The binder covers a patch of β-strands and adjoining loops on a DUF1905 domain-containing protein from an unclassified Modestobacter. This surface mixes aromatic rings, prolines and a methionine with polar and charged side chains. Computation, not experiment, supplies every structure and binding outcome here.

Target sequence: MTTTSQPVDAAFSCVIAKDGAFPTYLELPGSAEVLGTRRAVRVAGTLDGHPFAATLMPSGRGPHWLPLKKALCAQIGKSEAGAPVQVHLAERAG

Starting binder, a 113-residue nanobody: DVQLVESGGGLVQPGGSLRLSCAASESIVRSDPMAWYRQGPGEQRELVAVIFINGATMYADSVKGRFTISRDNAKNMVYLLMSNLRPEDTAVYYCNRRNGGPWGQGTQVTVSS

The predicted pose of the binder on its target:
Amino acid sequence: MTTTSQPVDAAFSCVIAKDGAFPTYLELPGSAEVLGTRRAVRVAGTLDGHPFAATLMPSGRGPHWLPLKKALCAQIGKSEAGAPVQVHLAERAG
Amino acid sequence: DVQLVESGGGLVQPGGSLRLSCAASESIVRSDPMAWYRQGPGEQRELVAVIFINGATMYADSVKGRFTISRDNAKNMVYLLMSNLRPEDTAVYYCNRRNGGPWGQGTQVTVSS
Repeated sequence: MTTTSQPVDAAFSCVIAKDGAFPTYLELPGSAEVLGTRRAVRVAGTLDGHPFAATLMPSGRGPHWLPLKKALCAQIGKSEAGAPVQVHLAERAG
Repeated sequence: DVQLVESGGGLVQPGGSLRLSCAASESIVRSDPMAWYRQGPGEQRELVAVIFINGATMYADSVKGRFTISRDNAKNMVYLLMSNLRPEDTAVYYCNRRNGGPWGQGTQVTVSS
């Protein structure tokens, strides 16, 4: 089992999901197929060109979730439900 | 048909604790992310906590550090341990699959001095 980063070049067009005081998140359409797993995956890349790193959360039969922390929402200038976010994954662990 | 039965609510003083339980149909707790939601007076239902299939959890900022979601796949049960309760936590609490399904009747939690 490897813990080293692996390059990835995957892009996703997402929209912000918001549910009250719950942290905002993105669903990454097709992420299980692109990443070859439905398990949690640590990734790094950009959101609207801004660098980030996070763990993609498994949603069972659906796409992975990417949690959006408040600081990252501030960096991309978006926090509203339905706002578009372009995700590019550059690296993954595992 | 999926059925969800919430229990464990009640009246508590600020700073108190409660453990909510959710009995769900046998086939859903192990196969879907499960969540607790709440709906306060005059408010929309909001997501409070999620437990993912791999056991990872996420929480609303307002409850993080005070609430713990857990599950027992063998018993098809989901739990919410609530501690250091505040009047703002007063709501009807519901469990459900994160990916949809019918709602149960919920369980009332009232935090009042």

Numbering runs sequentially along each chain, not by an antibody scheme. Each variant is made from, and compared with, the best sequence so far, called the working design. Initially this is the starting nanobody, which cannot be placed reliably on the target.

## Variant 1: V50I+F52I+R98N

Our model estimates that V50I+F52I+R98N diminishes binding. The substitutions reshape two hydrophobic CDR2 side chains and remove a positive charge from CDR3. Neither sequence docks convincingly, so contacts cannot explain the result.

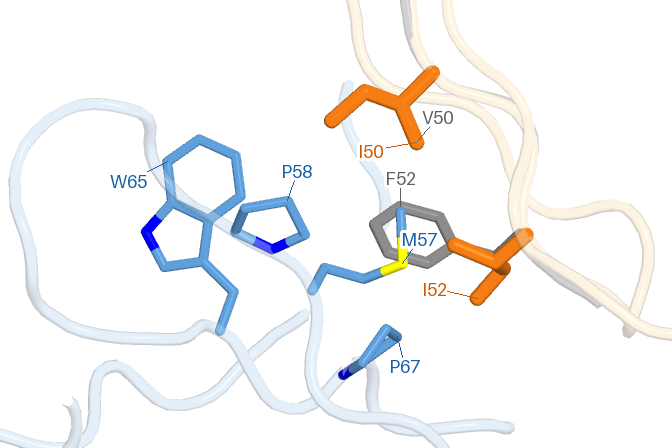
F52I and V50I near target Met57, Pro58, Trp65 and Pro67, with the old binder laid onto the new pose (old side chains gray, new ones orange, target residues blue). In every panel, a dashed line is a polar contact in that particular model; some don't hold up in repeat predictions, and the text doesn't count them.

## Variant 2: Y59F+R98K+N99Y

Once Y59F+R98K+N99Y is in the sequence, affinity is expected to be lower. CDR2 loses a hydroxyl, while CDR3 keeps its charge and gains a ring. Again there is no dependable interface to interpret, and the starting sequence stays.

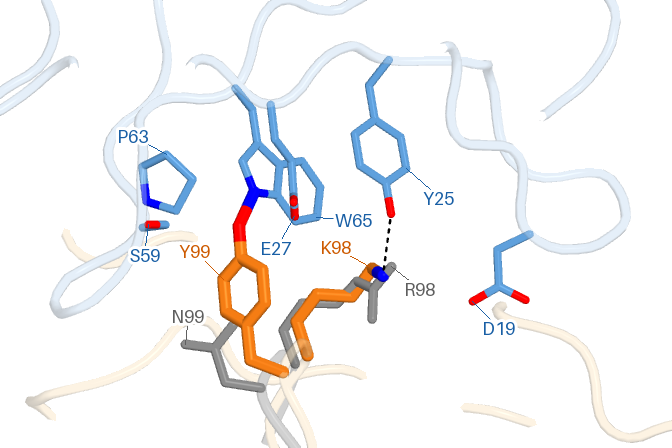
N99Y and R98K with target Asp19, Tyr25, Glu27 and Trp65.

## Variant 3: P33M

What is modeled here is P33M, in CDR1, and it appears to enhance binding greatly. The nanobody now has a well-defined placement: its Met33 forms a backbone-to-backbone hydrogen bond with target Ser59 and rests against that serine and target Trp65. Replacing proline frees the backbone and supplies a flexible, nonpolar side chain suited to an indole ring, and either change may help. This becomes the working design.

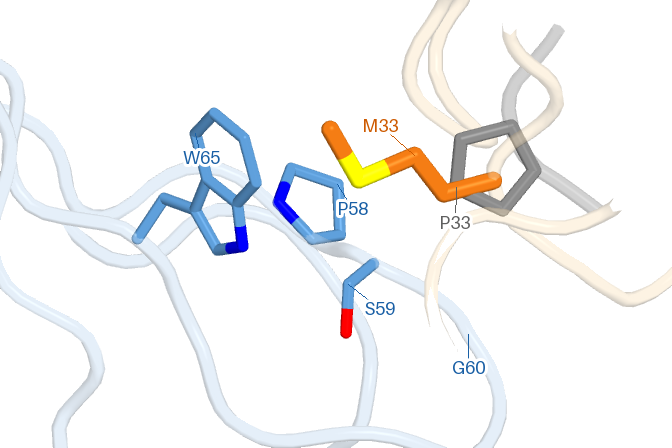
P33M with target Pro58, Ser59, Gly60 and Trp65.

## Variant 4: D32W

Our model estimates that D32W boosts binding. Binder Asp32 forms a salt bridge with target Arg61; tryptophan gives this up but still lies against the arginine. Elsewhere in the binder, Ser31 gains a backbone hydrogen bond and close contact with that arginine, Arg97 no longer sits near its like charge, and Asn99 gains a hydrogen bond to target Glu27. Together these changes plausibly outweigh the lost ion pair. D32W is carried forward.

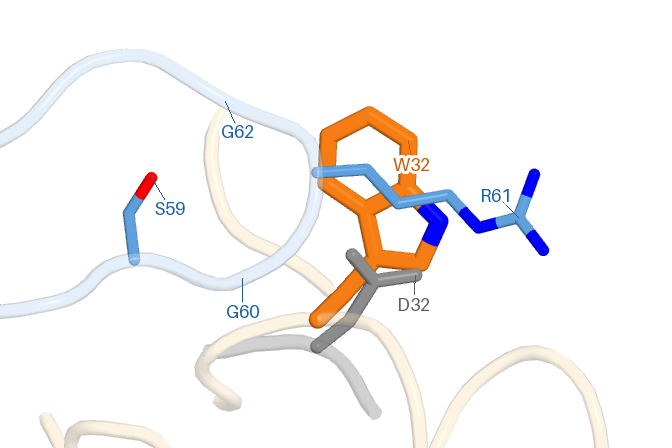
D32W beside target Ser59, Gly60, Arg61 and Gly62.

## Variant 5: S31G+F52I+Y59G

With S31G+F52I+Y59G in place, predicted affinity is much lower, and the binder's placement becomes uncertain. In the working design, Ser31 engages target Arg61, Phe52 nestles against target Met57, Pro58 and Trp65, and Tyr59 grazes target Phe22 and Pro23. All three side chains shrink, and two glycines may loosen the backbone, but the effects cannot be separated. None is kept.

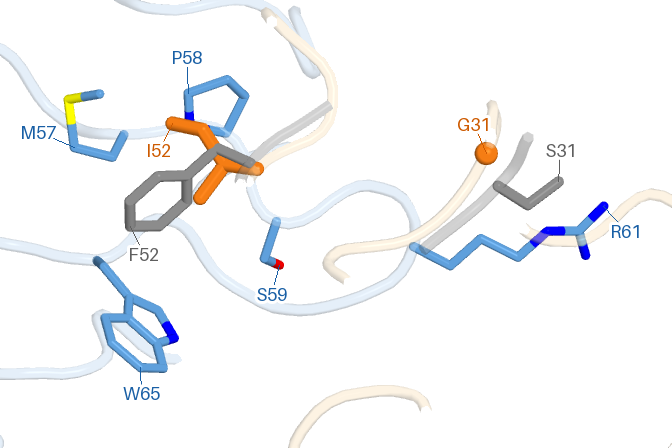
F52I and S31G laid onto the earlier design's pose, near target Met57, Pro58, Arg61 and Trp65.

## Variant 6: G55D

The modeled substitution is G55D, and it appears to leave binding about the same. Neither glycine nor aspartate makes a lasting target contact from this CDR2 position, which probably explains why the added charge is tolerated. The working design keeps Gly55.

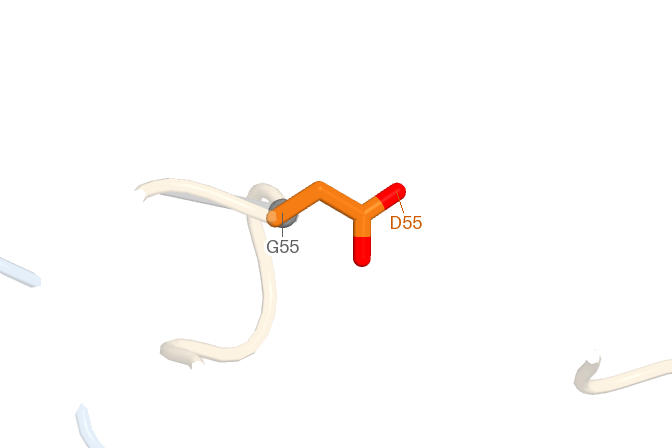
G55D, with no target residue close enough to be drawn.

## Variant 7: S31P

By our model's estimate, S31P leaves binding essentially unchanged. Proline preserves both the backbone hydrogen bond and the close contact with target Arg61. Since proline has no amide hydrogen to donate, the bond presumably uses the binder's carbonyl oxygen. The binder retains Ser31.

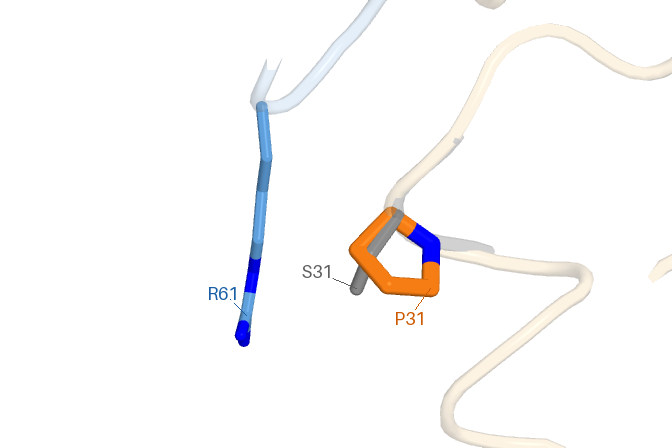
S31P next to target Arg61.

## Variant 8: N99F

Once N99F is introduced, computed affinity falls sharply. Binder Asn99 hydrogen-bonds to target Glu27, whereas the phenylalanine variant has no trustworthy docking geometry. A bulky nonpolar ring cannot replace that bond and may fit poorly beside a carboxylate. The substitution is dropped.

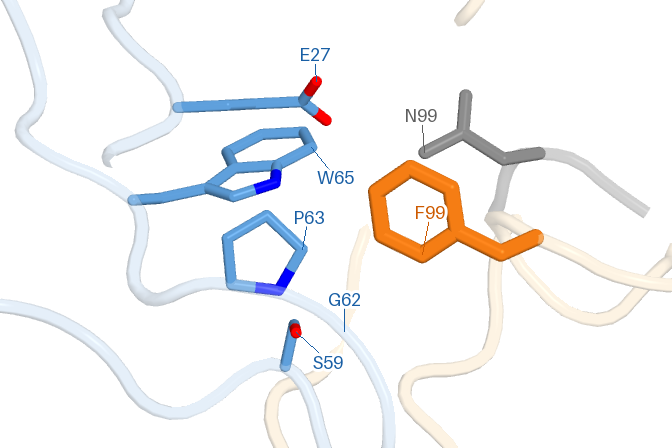
N99F with target Glu27, Ser59, Pro63 and Trp65.

## Variant 9: S31Q+I53T+Y59S

Modeled here is S31Q+I53T+Y59S, which appears to enhance binding. Binder Gln31 keeps serine's contacts with target Arg61 and adds a hydrogen bond to it. Binder Thr53 retains the backbone pairing with target Pro58, trading isoleucine's packing against target Pro58 and Gly60 for a side-chain hydrogen bond to the proline's backbone. Binder Ser59, like the tyrosine it replaces, only brushes target Phe22 and Pro23.

The added hydrogen bonds are a plausible source of the gain, although no substitution is tested alone. All three enter the working design.

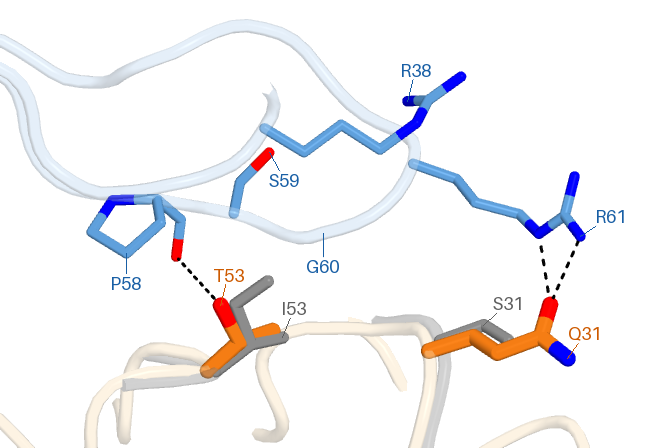
I53T and S31Q with target Arg38, Pro58, Gly60 and Arg61.

## Variant 10: F52L+T53I+A56G

Our model estimates that F52L+T53I+A56G greatly diminishes binding, leaving the complex ill-defined. CDR2 loses its ring against target Met57, Pro58 and Trp65, its hydroxyl bonded to Pro58, and a methyl near Met57. Earlier working designs dock with Ile53, so that reversion alone seems an unlikely explanation. The variant is set aside.

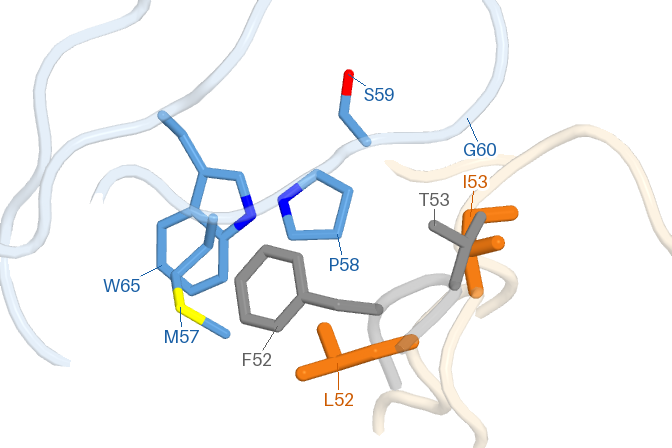
T53I and F52L near target Met57, Pro58, Gly60 and Trp65.

## Variant 11: A56S

With A56S in the sequence, affinity is expected to stay about level. Alanine and serine both make only glancing contact with target Met57, so the hydroxyl seems to have little to offer. The binder keeps Ala56.

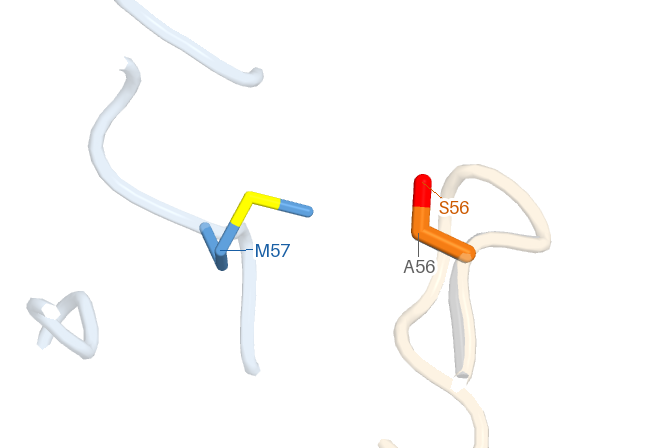
A56S beside target Met57.

## Variant 12: M33N

When M33N is modeled, it appears to impair binding severely. Methionine's backbone bond to target Ser59 and its packing against target Ser59 and Trp65 give way to a hydrogen bond from asparagine to the backbone of target Pro58. Binder Thr53 also loses its hydrogen bonds to that proline. The shorter, polar side chain may therefore both forfeit nonpolar contact and compete with CDR2 for a partner. Met33 stays in the working design.

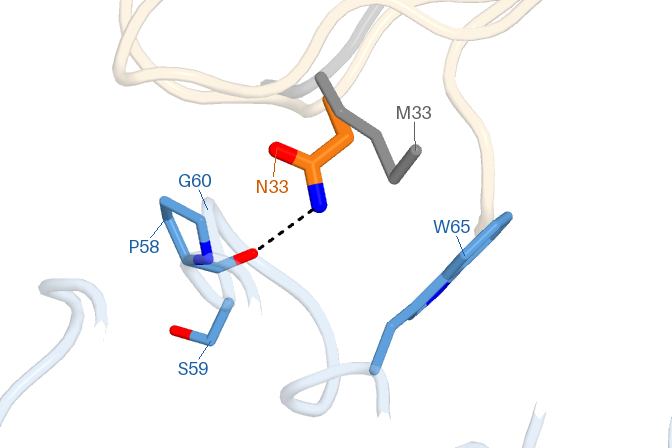
M33N with target Pro58, Ser59, Gly60 and Trp65.

## Variant 13: M33Q+T53S+N99L

Our model estimates that M33Q+T53S+N99L weakens binding substantially, and no clear binding mode emerges. Glutamine puts an amide where methionine meets target Trp65, serine keeps threonine's hydroxyl without its methyl, and leucine replaces an asparagine that by now only skims target Glu27. A penalty for polarity at binder position 33 would agree with M33N, but is not isolated here. Nothing is carried forward.

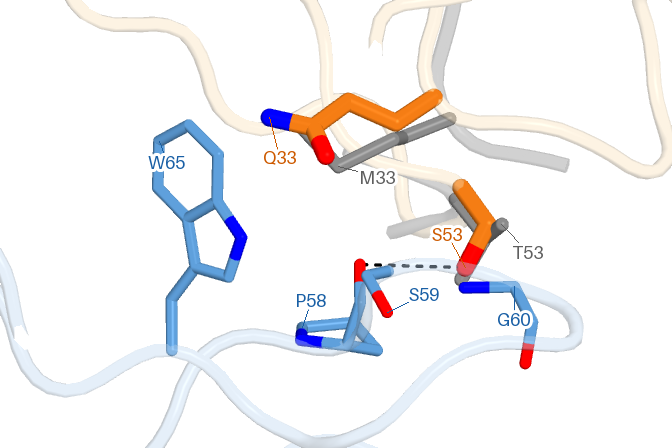
M33Q and T53S near target Pro58, Ser59, Gly60 and Trp65.

## Variant 14: F52Y+S59N+R98Y

Once the binder carries F52Y+S59N+R98Y, predicted affinity is far lower and its orientation is unresolved. In the working design, Arg98 forms a salt bridge with target Asp19, hydrogen-bonds to target Tyr25 and leans on target Trp65. Tyrosine cannot supply that charge, and a hydroxyl added to binder Phe52 may suit its nonpolar surroundings poorly. Either could contribute, as could the more peripheral S59N. The working design stands.

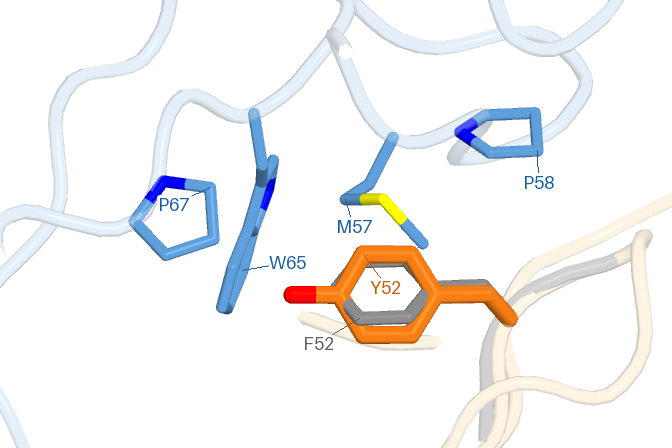
F52Y laid onto the earlier design's pose, with target Met57, Pro58, Trp65 and Pro67.

## Variant 15: F52I

Here F52I is modeled alone, and it appears to impair binding greatly. The nanobody can no longer be positioned with confidence. Isoleucine is hydrophobic too, which suggests that target Met57, Pro58 and Trp65 need the reach and flat face of phenylalanine, something a smaller, β-branched side chain lacks. The binder retains Phe52.

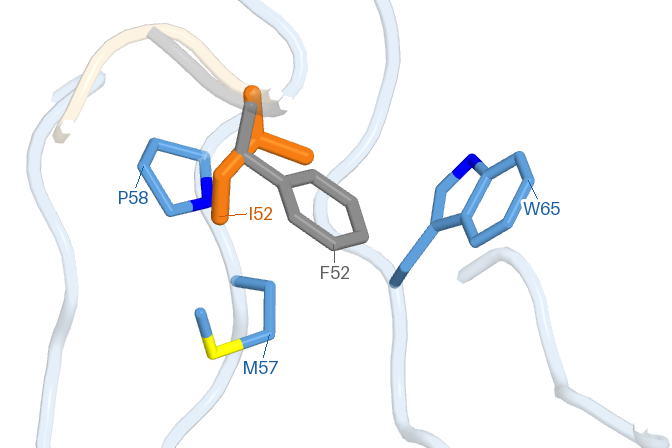
F52I laid onto the earlier design's pose, beside target Met57, Pro58 and Trp65.

## Variant 16: W32L+M33Y+A56L

Our model estimates that W32L+M33Y+A56L sharply diminishes binding. The binder loses its indole against target Arg61, exchanges flexible methionine for a rigid ring near target Ser59 and Trp65, and gains bulk beside target Met57. Poor fit is plausible, but without a credible complex the cause remains open. The variant is discarded.

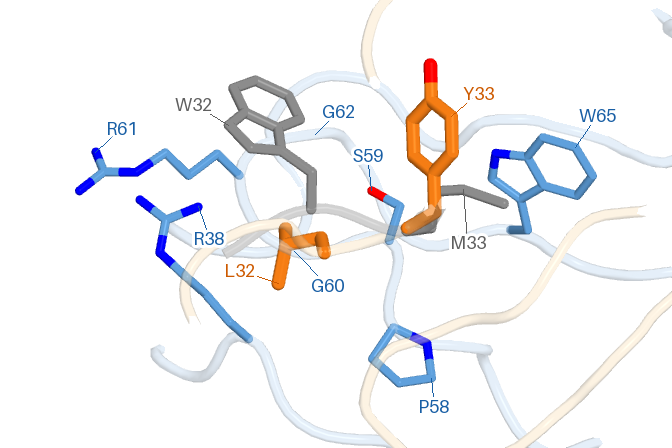
W32L and M33Y laid onto the earlier design's pose, near target Pro58, Ser59, Arg61 and Trp65.

## The final design

The best design overall is variant 9, which carries S31Q+D32W+P33M+I53T+Y59S relative to the start. It is predicted to bind far better than the starting nanobody, with a confidently modeled interface.

Final sequence: DVQLVESGGGLVQPGGSLRLSCAASESIVRQWMMAWYRQGPGEQRELVAVIFTNGATMSADSVKGRFTISRDNAKNMVYLLMSNLRPEDTAVYYCNRRNGGPWGQGTQVTVSS

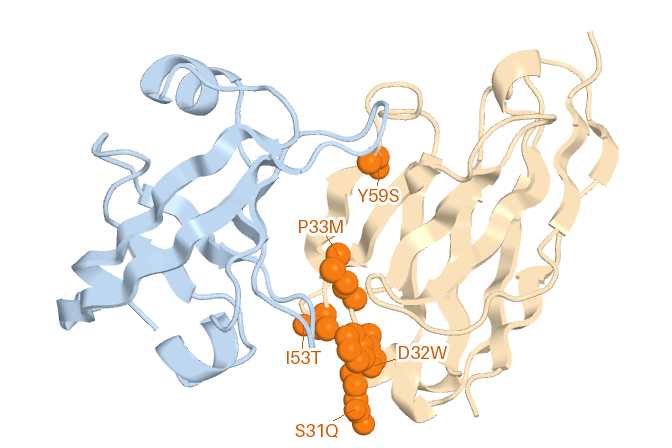
The whole final complex, with the target pale blue, the binder pale orange and side chains that differ from the start as orange spheres.

## What the target wants

The predictions favor surrounding target Trp65 with binder Met33, Val50, Phe52, Met58 and Arg98. Single substitutions give the clearest support to flexible, nonpolar methionine at 33 and phenylalanine at 52. Arg98 also pairs with target Asp19, though it is only varied in combinations.

Along the target loop from Pro58 to Arg61, the favored binder makes backbone hydrogen bonds through positions 31, 33 and 53, supplemented by the polar side chains of Gln31 and Thr53 and by packing from Trp32 and Asn54. At the other loop, binder Leu47, Val50, Met58 and Ala60 cover target Phe22, and binder Asp61 bonds backbone to backbone with target Ala21.

Binder positions 55 and 56 tolerate aspartate and serine respectively, without predicted gain. The predictions argue against proline or asparagine at binder position 33, isoleucine at 52, and phenylalanine at 99.